# Fitting a nanobody to pyrrolidone-carboxylate peptidase

How do you grip a greasy patch surrounded by charges? This site on pyrrolidone-carboxylate peptidase from Clostridium botulinum sets phenylalanine, tyrosine and methionine among glutamates and lysines. Covering the oily groups can strip water from their charged neighbours, which then need new partners.

Target sequence: MKVLITGFDPFGGESINPALEAVKKLPNTISNAEIIKLEIPTVFKKSLEKIEANILAHKPDIVISIGQAGGRFGITPERVAINIDDARIEDNEKNQPIDLKVFEDGENAYFTTLPIKAMVKEMQESGIPSSVSNSAGTFVCNHVMYGVLYMINKKYPNIKGGFIHVPYIPSQVVSKPNMPSMSIEDISKGLELSVKAAVENNTDIKTAQGEIC

Starting nanobody: QVQLQESGGGLVQAGGSLRLSCTTSGFTSNTGTGSWFRQAPGEEREFVGAIDWLDGKTDYADSVKGRFTISRDNAKNTFYLQMNSLKTEDTAVYYCAKTRLTLLLRSEKEYDYWGQGTQVTVSS

A model of the two together, with the target as the first chain:
Amino acid sequence: MKVLITGFDPFGGESINPALEAVKKLPNTISNAEIIKLEIPTVFKKSLEKIEANILAHKPDIVISIGQAGGRFGITPERVAINIDDARIEDNEKNQPIDLKVFEDGENAYFTTLPIKAMVKEMQESGIPSSVSNSAGTFVCNHVMYGVLYMINKKYPNIKGGFIHVPYIPSQVVSKPNMPSMSIEDISKGLELSVKAAVENNTDIKTAQGEIC
Amino acid sequence: QVQLQESGGGLVQAGGSLRLSCTTSGFTSNTGTGSWFRQAPGEEREFVGAIDWLDGKTDYADSVKGRFTISRDNAKNTFYLQMNSLKTEDTAVYYCAKTRLTLLLRSEKEYDYWGQGTQVTVSS
Repeated sequence: MKVLITGFDPFGGESINPALEAVKKLPNTISNAEIIKLEIPTVFKKSLEKIEANILAHKPDIVISIGQAGGRFGITPERVAINIDDARIEDNEKNQPIDLKVFEDGENAYFTTLPIKAMVKEMQESGIPSSVSNSAGTFVCNHVMYGVLYMINKKYPNIKGGFIHVPYIPSQVVSKPNMPSMSIEDISKGLELSVKAAVENNTDIKTAQGEIC
Repeated sequence: QVQLQESGGGLVQAGGSLRLSCTTSGFTSNTGTGSWFRQAPGEEREFVGAIDWLDGKTDYADSVKGRFTISRDNAKNTFYLQMNSLKTEDTAVYYCAKTRLTLLLRSEKEYDYWGQGTQVTVSS
């Protein structure tokens, strides 16, 4: 079994991206699955081109994309991606799509095919804060999640895919009182447990993970 | 660096046939998707058809299905539009385009590389 895991390159003038750094810390094997680590550009469309090239080259069974969502209190596997690019800021190549579809013929939304509730359970039982998120935003992270699920729906039906957001690390928030963070070590451990859950669960568990608002 | 060039356009009688070629350069792999679009005067550019370079699968607009055929020659870095049973409504500038994704995509927004276009005129 092969798992392709992606992290974004540095963004906004930063020298590192903590999501990618956490991916780099993962073991090369988790639950007897080979882990293939891929850096992707924080660039609309080019991120998807690089992911597809690596799907073709490696033929993974599972594709998990990792990004950072500042302000979140824990690791958040994403339930859904929506068919919109609506960028408040520029990506790394000065693209700023507004109210554009990710793919013109795609569904309005695609649900993750990862066992995201099993992931949250594994993390919580190991003392790592986690919950299911119901919005991946409308920037490059949602674009990647939507686009990978679109490719799975149209061409790669045997691949399971989805997205996990990680919070800020402490160094990013030292000057920002009231902003939550998680150590890179806990982020990397949570990602490892998430991969374990994905490899070990063909179907997700049934528990309450919804939101009232 | 990536360049696309159409050739083979011209004047043809209704009911006739014409073959367009799109020669590509600057690509390092035989992957991605090639497509044909057309634009009649005063109209928006419309999808004609697409071919996956890797597996050769094709998709066509309903208006040309059964009359037009897309093929490729990977050794020549060229793909083709064979147009048969031409109608006056097929009169347009024909563009070839390419994307790096291996998806059969119908929207012009999905294609990153474009040729300059070649005129096809179908006389009655």

Residues are numbered sequentially along each chain, not by an antibody scheme. The starting binder relied mostly on its CDR3 loop, with three leucines around target F103 and charged residues reaching target K45 and E104.

Every structure and binding outcome here is a computed prediction, with no measurement behind it. A script chose the substitutions, applying each set to the running best.

## T99A, R100K and L105F

Versus the running best, this CDR3 trio was predicted to bind about equally well. A99 lost a faint touch with target K45, K100 added a salt bridge to target E49, and F105 kept leucine's partners, target F103 and Y150. Binder L103 traded target F103 and K155 for K154. Gains and losses may have cancelled, and the starting design stayed.

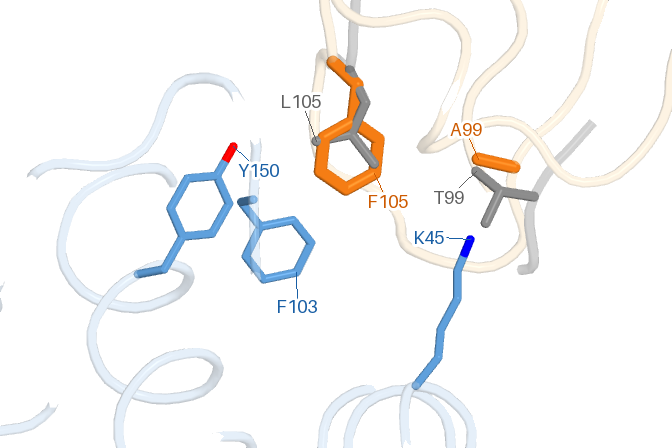
L105F and T99A near target K45, F103 and Y150, with old side chains gray, new ones orange and target residues blue. The close-ups each come from a single predicted structure, whose polar contacts are dashed; some don't hold up in repeat predictions, and the text doesn't count them.

## R100K

In the R100K variant, the modelled interaction was preserved. Lysine lay against target E49 as arginine had, keeping the positive charge but forming no salt bridge this time. It was not adopted.

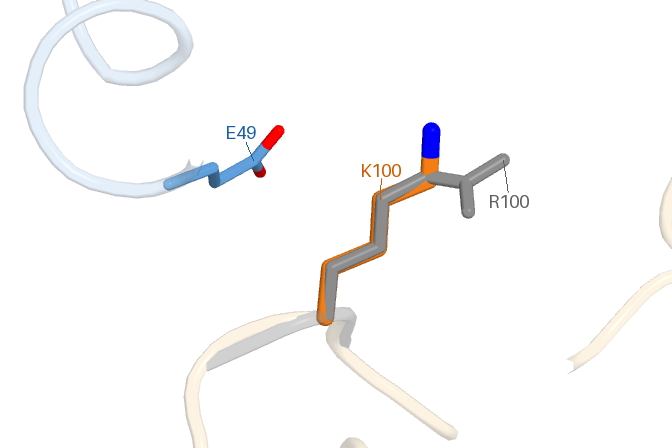
R100K beside target E49.

## L105Y

For L105Y, predicted affinity fell far below the running best. Leucine had rested on target F103 and Y150, whereas the tyrosine design found no reliable placement. Since phenylalanine had been tolerated in the first design, burying the extra hydroxyl may have been the problem.

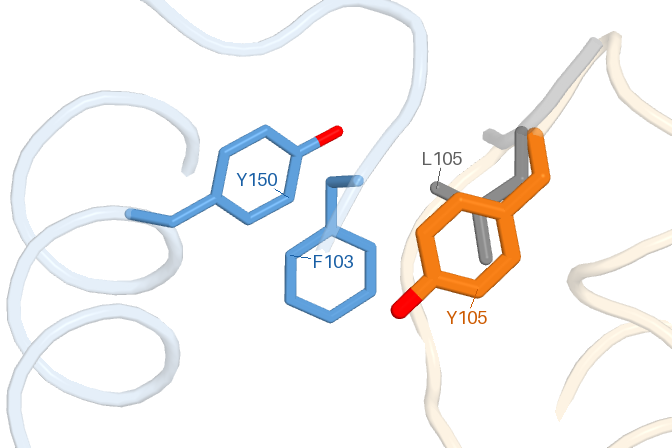
L105Y with target F103 and Y150.

## S107Y

The S107Y variant was expected to bind about as strongly as the running best. Both side chains at this CDR3 position touched target E104. Binder L103 lost target M151 and K155, and binder L105 lost target Y150, without an evident penalty. Serine stayed.

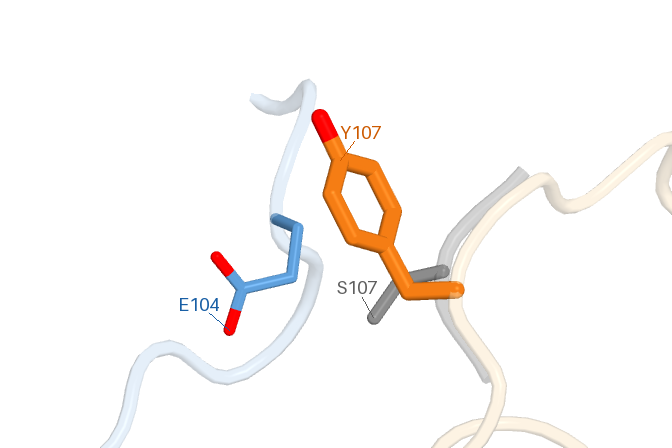
S107Y beside target E104.

## L101H

Computed binding strength for L101H was lower than for the running best. This CDR3 leucine had nestled among target E49, E52 and F103. With histidine, the binder sat differently, and H101 met target I36 and K37, hydrogen-bonding to target N28 and the K37 backbone. A polar ring apparently suited the original niche poorly.

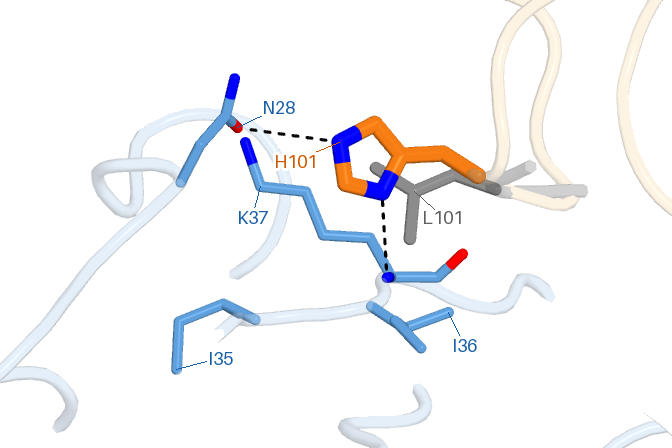
L101H near target N28, I36 and K37, with the old binder laid onto the new pose.

## L101I

L101I made the binder's predicted hold much looser. Leucine's contacts with target E49, E52 and F103 gave way to an uncertain complex. Isoleucine is just as oily but branches closer to the backbone, suggesting that shape mattered here too.

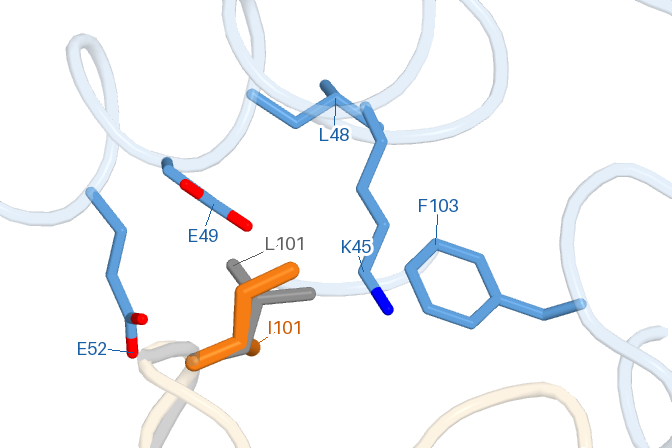
L101I among target K45, L48, E49, E52 and F103.

## D112Y

Versus the running best, D112Y was predicted to bind worse. Tyrosine at this CDR3 position still touched target K45 but could not replace aspartate's salt bridge. Binder L103, L105 and E110 also lost contacts. Those losses seemingly outweighed any relief from removing a negative charge near target E49.

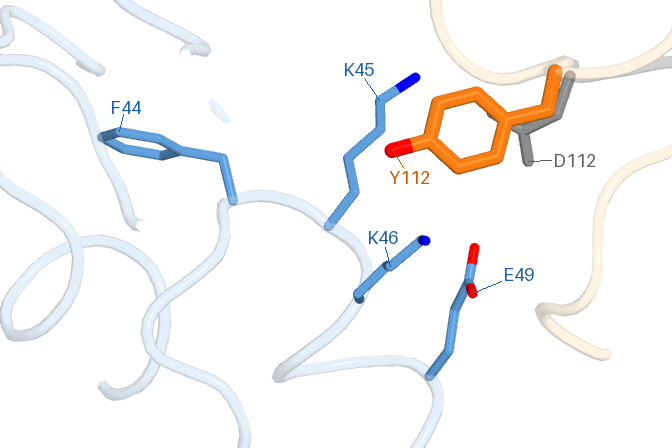
D112Y near target K45 and E49.

## T102S

In the T102S variant, the computed interaction held steady. This CDR3 residue kept its backbone hydrogen bonds to target E52 and K155 but lost its side-chain contacts, hinting that the backbone did much of the work. Binder T31 reached target L56, while binder K109 lost its salt bridge to target E104. Threonine stayed.

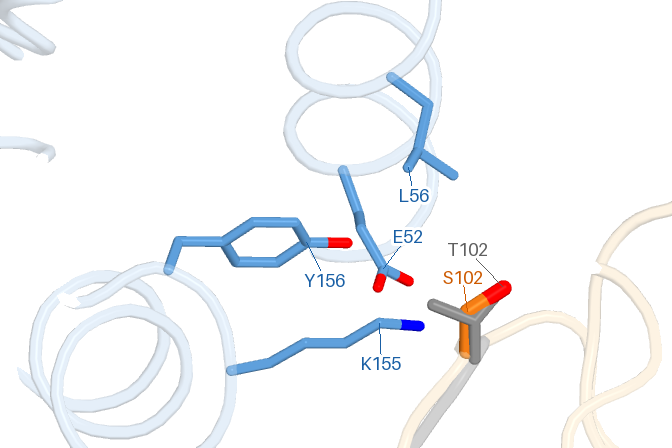
T102S with target E52, L56, K155 and Y156.

## L101Y

With L101Y, predicted affinity dropped sharply from the running best. No dependable arrangement replaced leucine's fit against target E49, E52 and F103. Like histidine and isoleucine, tyrosine probably had an unsuitable shape for that space.

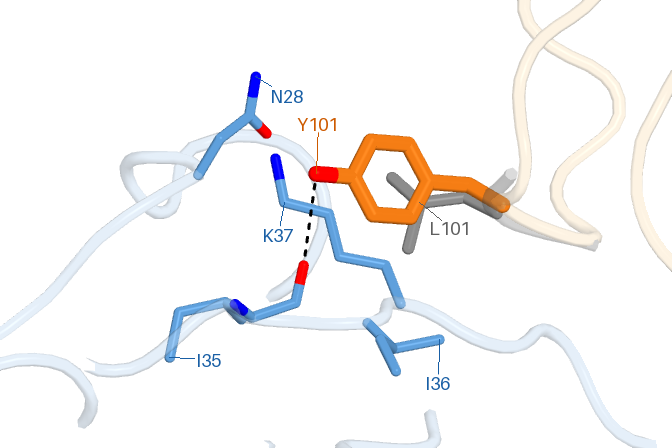
L101Y near target N28, I36 and K37, with the old binder laid onto the new pose.

## S29F, T102N and L103F

The variant combining S29F, T102N and L103F was expected to bind more strongly, and became the running best. In CDR3, binder F103 kept target Y150, M151 and K155, added E52 and K154, and left the target's own F103. Binder N102 retained the backbone hydrogen bonds and a side-chain bond to target E52, though not to K155. F29, in CDR1, made no lasting contact.

Binder D55 gained a salt bridge to target K155, while binder L105 lost target Y150 and binder E110 lost target F103. The broader ring at binder position 103 plausibly helped by covering the lysines' hydrocarbon stems, but no single substitution can take the credit.

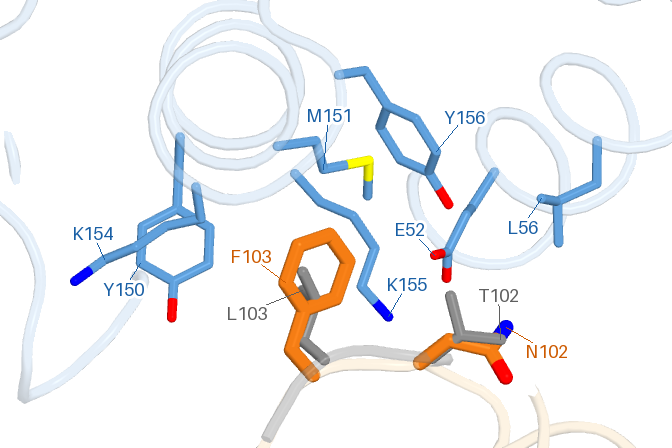
L103F and T102N with target E52, Y150, M151, K154 and K155.

## F103Q

Modelled binding strength for F103Q was far lower than for the running best. The binder's ring had spanned target E52, Y150, M151, K154 and K155, and with glutamine the complex could not be placed with confidence. A polar amide was probably a poor cover for that much carbon.

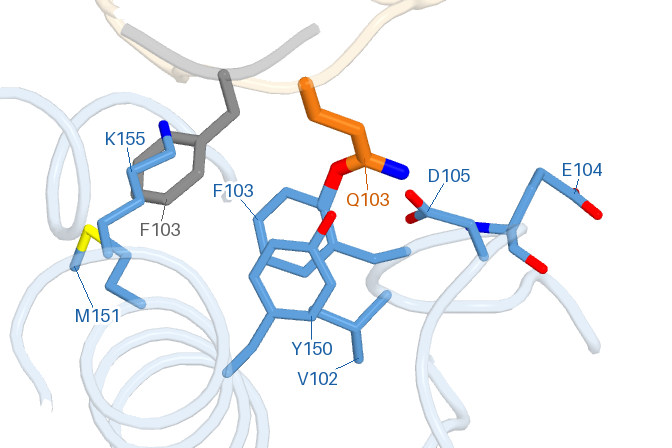
Binder F103Q near target F103, Y150, M151 and K155.

## T99V

T99V tightened the predicted hold and was carried forward. At the base of CDR3, threonine had grazed target K45 and E49; valine, with a methyl replacing the hydroxyl, grazed only K45. Binder E110 gained contact with target E104 but approached the like-charged target D105. These contacts do not readily explain the gain.

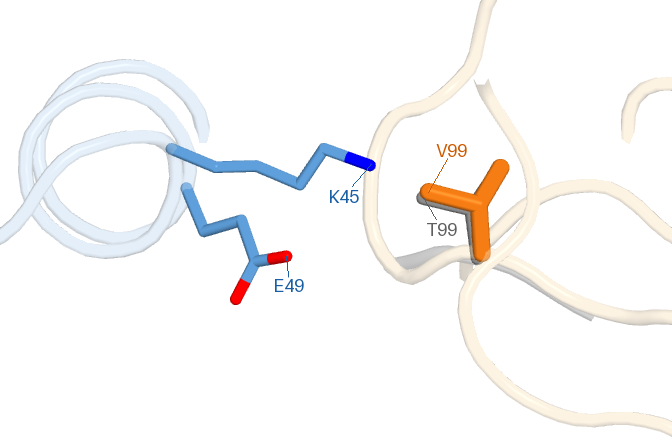
T99V near target K45 and E49.

## R100N

Versus the running best, R100N was predicted to bind about as well. Neutral asparagine still touched target E49, so a positive charge seemed dispensable. Binder D55 lost its bridge to target K155, and binder N102 its side-chain bond to target E52. Arginine stayed.

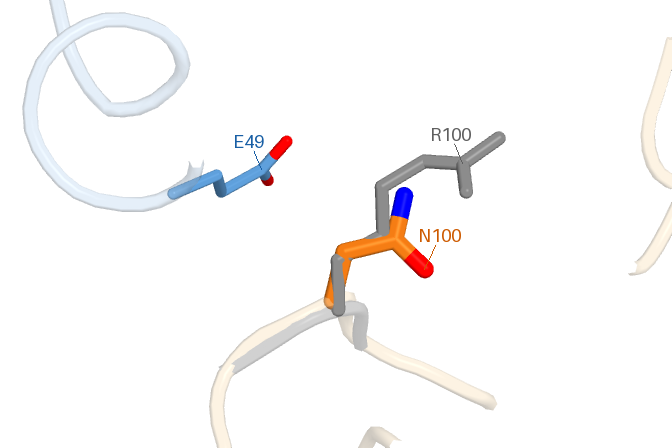
R100N beside target E49.

## R100K, N102S and F103L

In this triple variant, the modelled interaction was greatly weakened. K100 still touched target E49, but S102 kept only its backbone bonds. Binder L103 gave up target E52, M151 and K154 while regaining target F103, and binder D55 lost its salt bridge. Smaller side chains at 102 and 103 may have left the site underfilled, though the three effects cannot be separated.

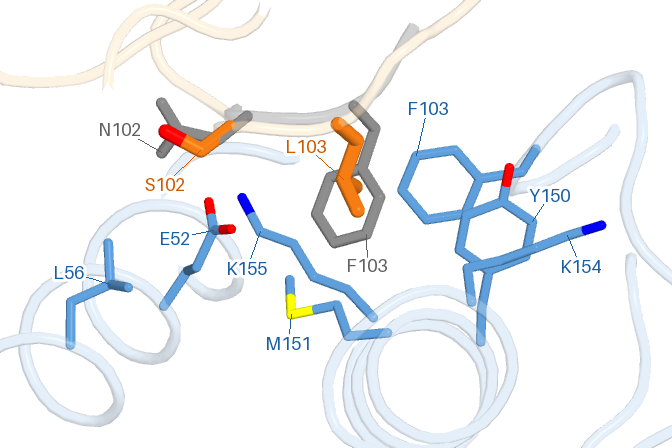
Binder F103L and N102S with target E52, F103, Y150, M151, K154 and K155.

## L105F

With L105F alone, predicted affinity improved, giving a new running best. Leucine had been touching only target F103. Phenylalanine also reached target Y150, and binder E110 returned to target F103, away from the like-charged D105. Aromatic packing probably helped. In the first design, the leucine being replaced already reached Y150, which may be why no benefit appeared there, although its companion substitutions could also have masked one.

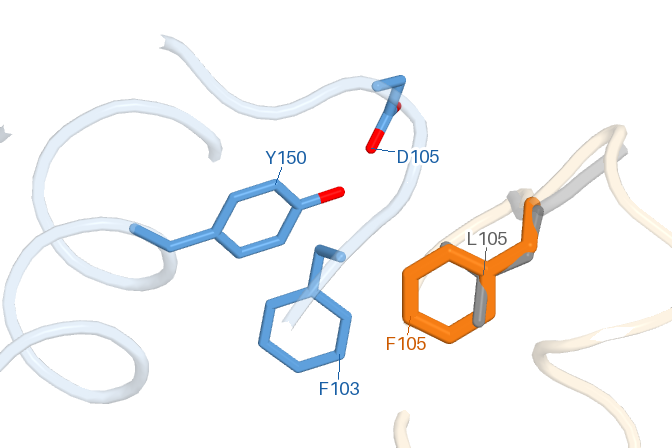
L105F with target F103, D105 and Y150.

## R100K revisited

This time, the R100K variant was expected to bind less strongly than the running best. Both side chains lay against target E49, so the contacts leave unexplained why a previously neutral swap now carried a cost.

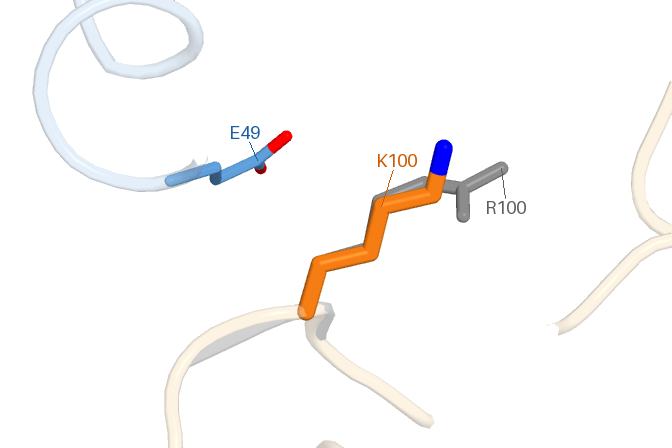
R100K next to target E49.

## L101Y, N102H and K109G

Computed binding strength for this CDR3 trio was far below the running best. The original residues had engaged target E49, E52, F103, E104 and K155, but the variant had no trustworthy pose. L101Y had been damaging alone and might have sufficed, though the others could have contributed.

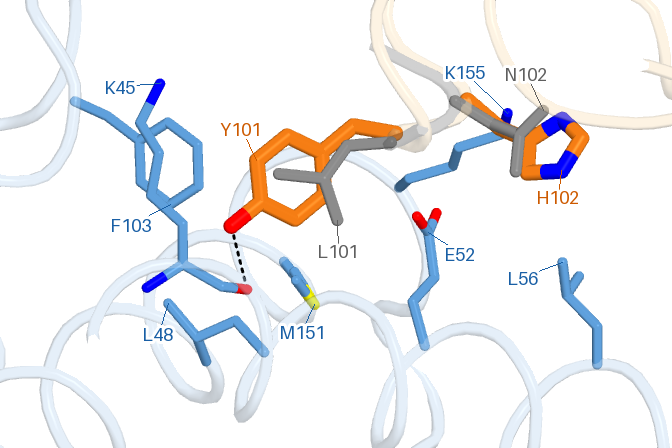
L101Y and N102H near target L48, E52, F103 and K155.

## K109A

K109A left the predicted hold much looser. Lysine had lain along target E104, whereas alanine only brushed target K45. Losing a long, positive side chain beside an acidic loop may explain this, even though the running best had no salt bridge there.

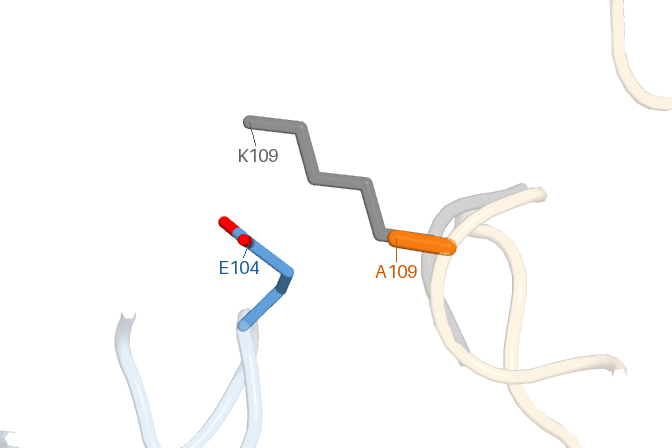
K109A beside target E104.

## What this target wants

The overall best design carried S29F, T99V, T102N, L103F and L105F. It had a confidently modelled interface and was predicted to bind far better than the start.

Final sequence: QVQLQESGGGLVQAGGSLRLSCTTSGFTFNTGTGSWFRQAPGEEREFVGAIDWLDGKTDYADSVKGRFTISRDNAKNTFYLQMNSLKTEDTAVYYCAKVRLNFLFRSEKEYDYWGQGTQVTVSS

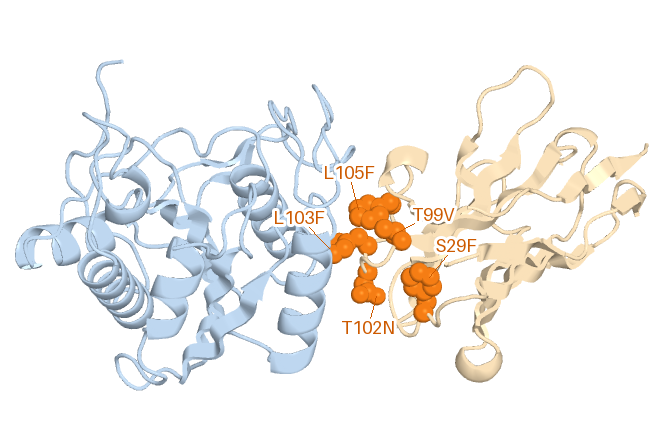
The final complex, with the target pale blue, the binder pale orange and the substituted side chains as orange spheres.

The predictions favor a hydrophobic CDR3 core of particular shape. That means leucine at binder position 101, among target E49, E52 and F103, and phenylalanine at 105, across target F103 and Y150. They also favor phenylalanine at binder 103, over target Y150, M151 and the nearby lysines, and asparagine at 102, hydrogen-bonding to target E52 and K155, although these arrived together with F29.

Around that core, they favor binder D112 opposite target K45, binder K109 along target E104, and valine at binder 99. Arginine was a safe choice at 100, where lysine's effect depended on the background. Binder D52 bridged to target K155 in both the starting and final designs but was never varied. The predictions argue against histidine, isoleucine or tyrosine at 101, polar groups at 103 and 105, and removing the charged side chains at 109 and 112.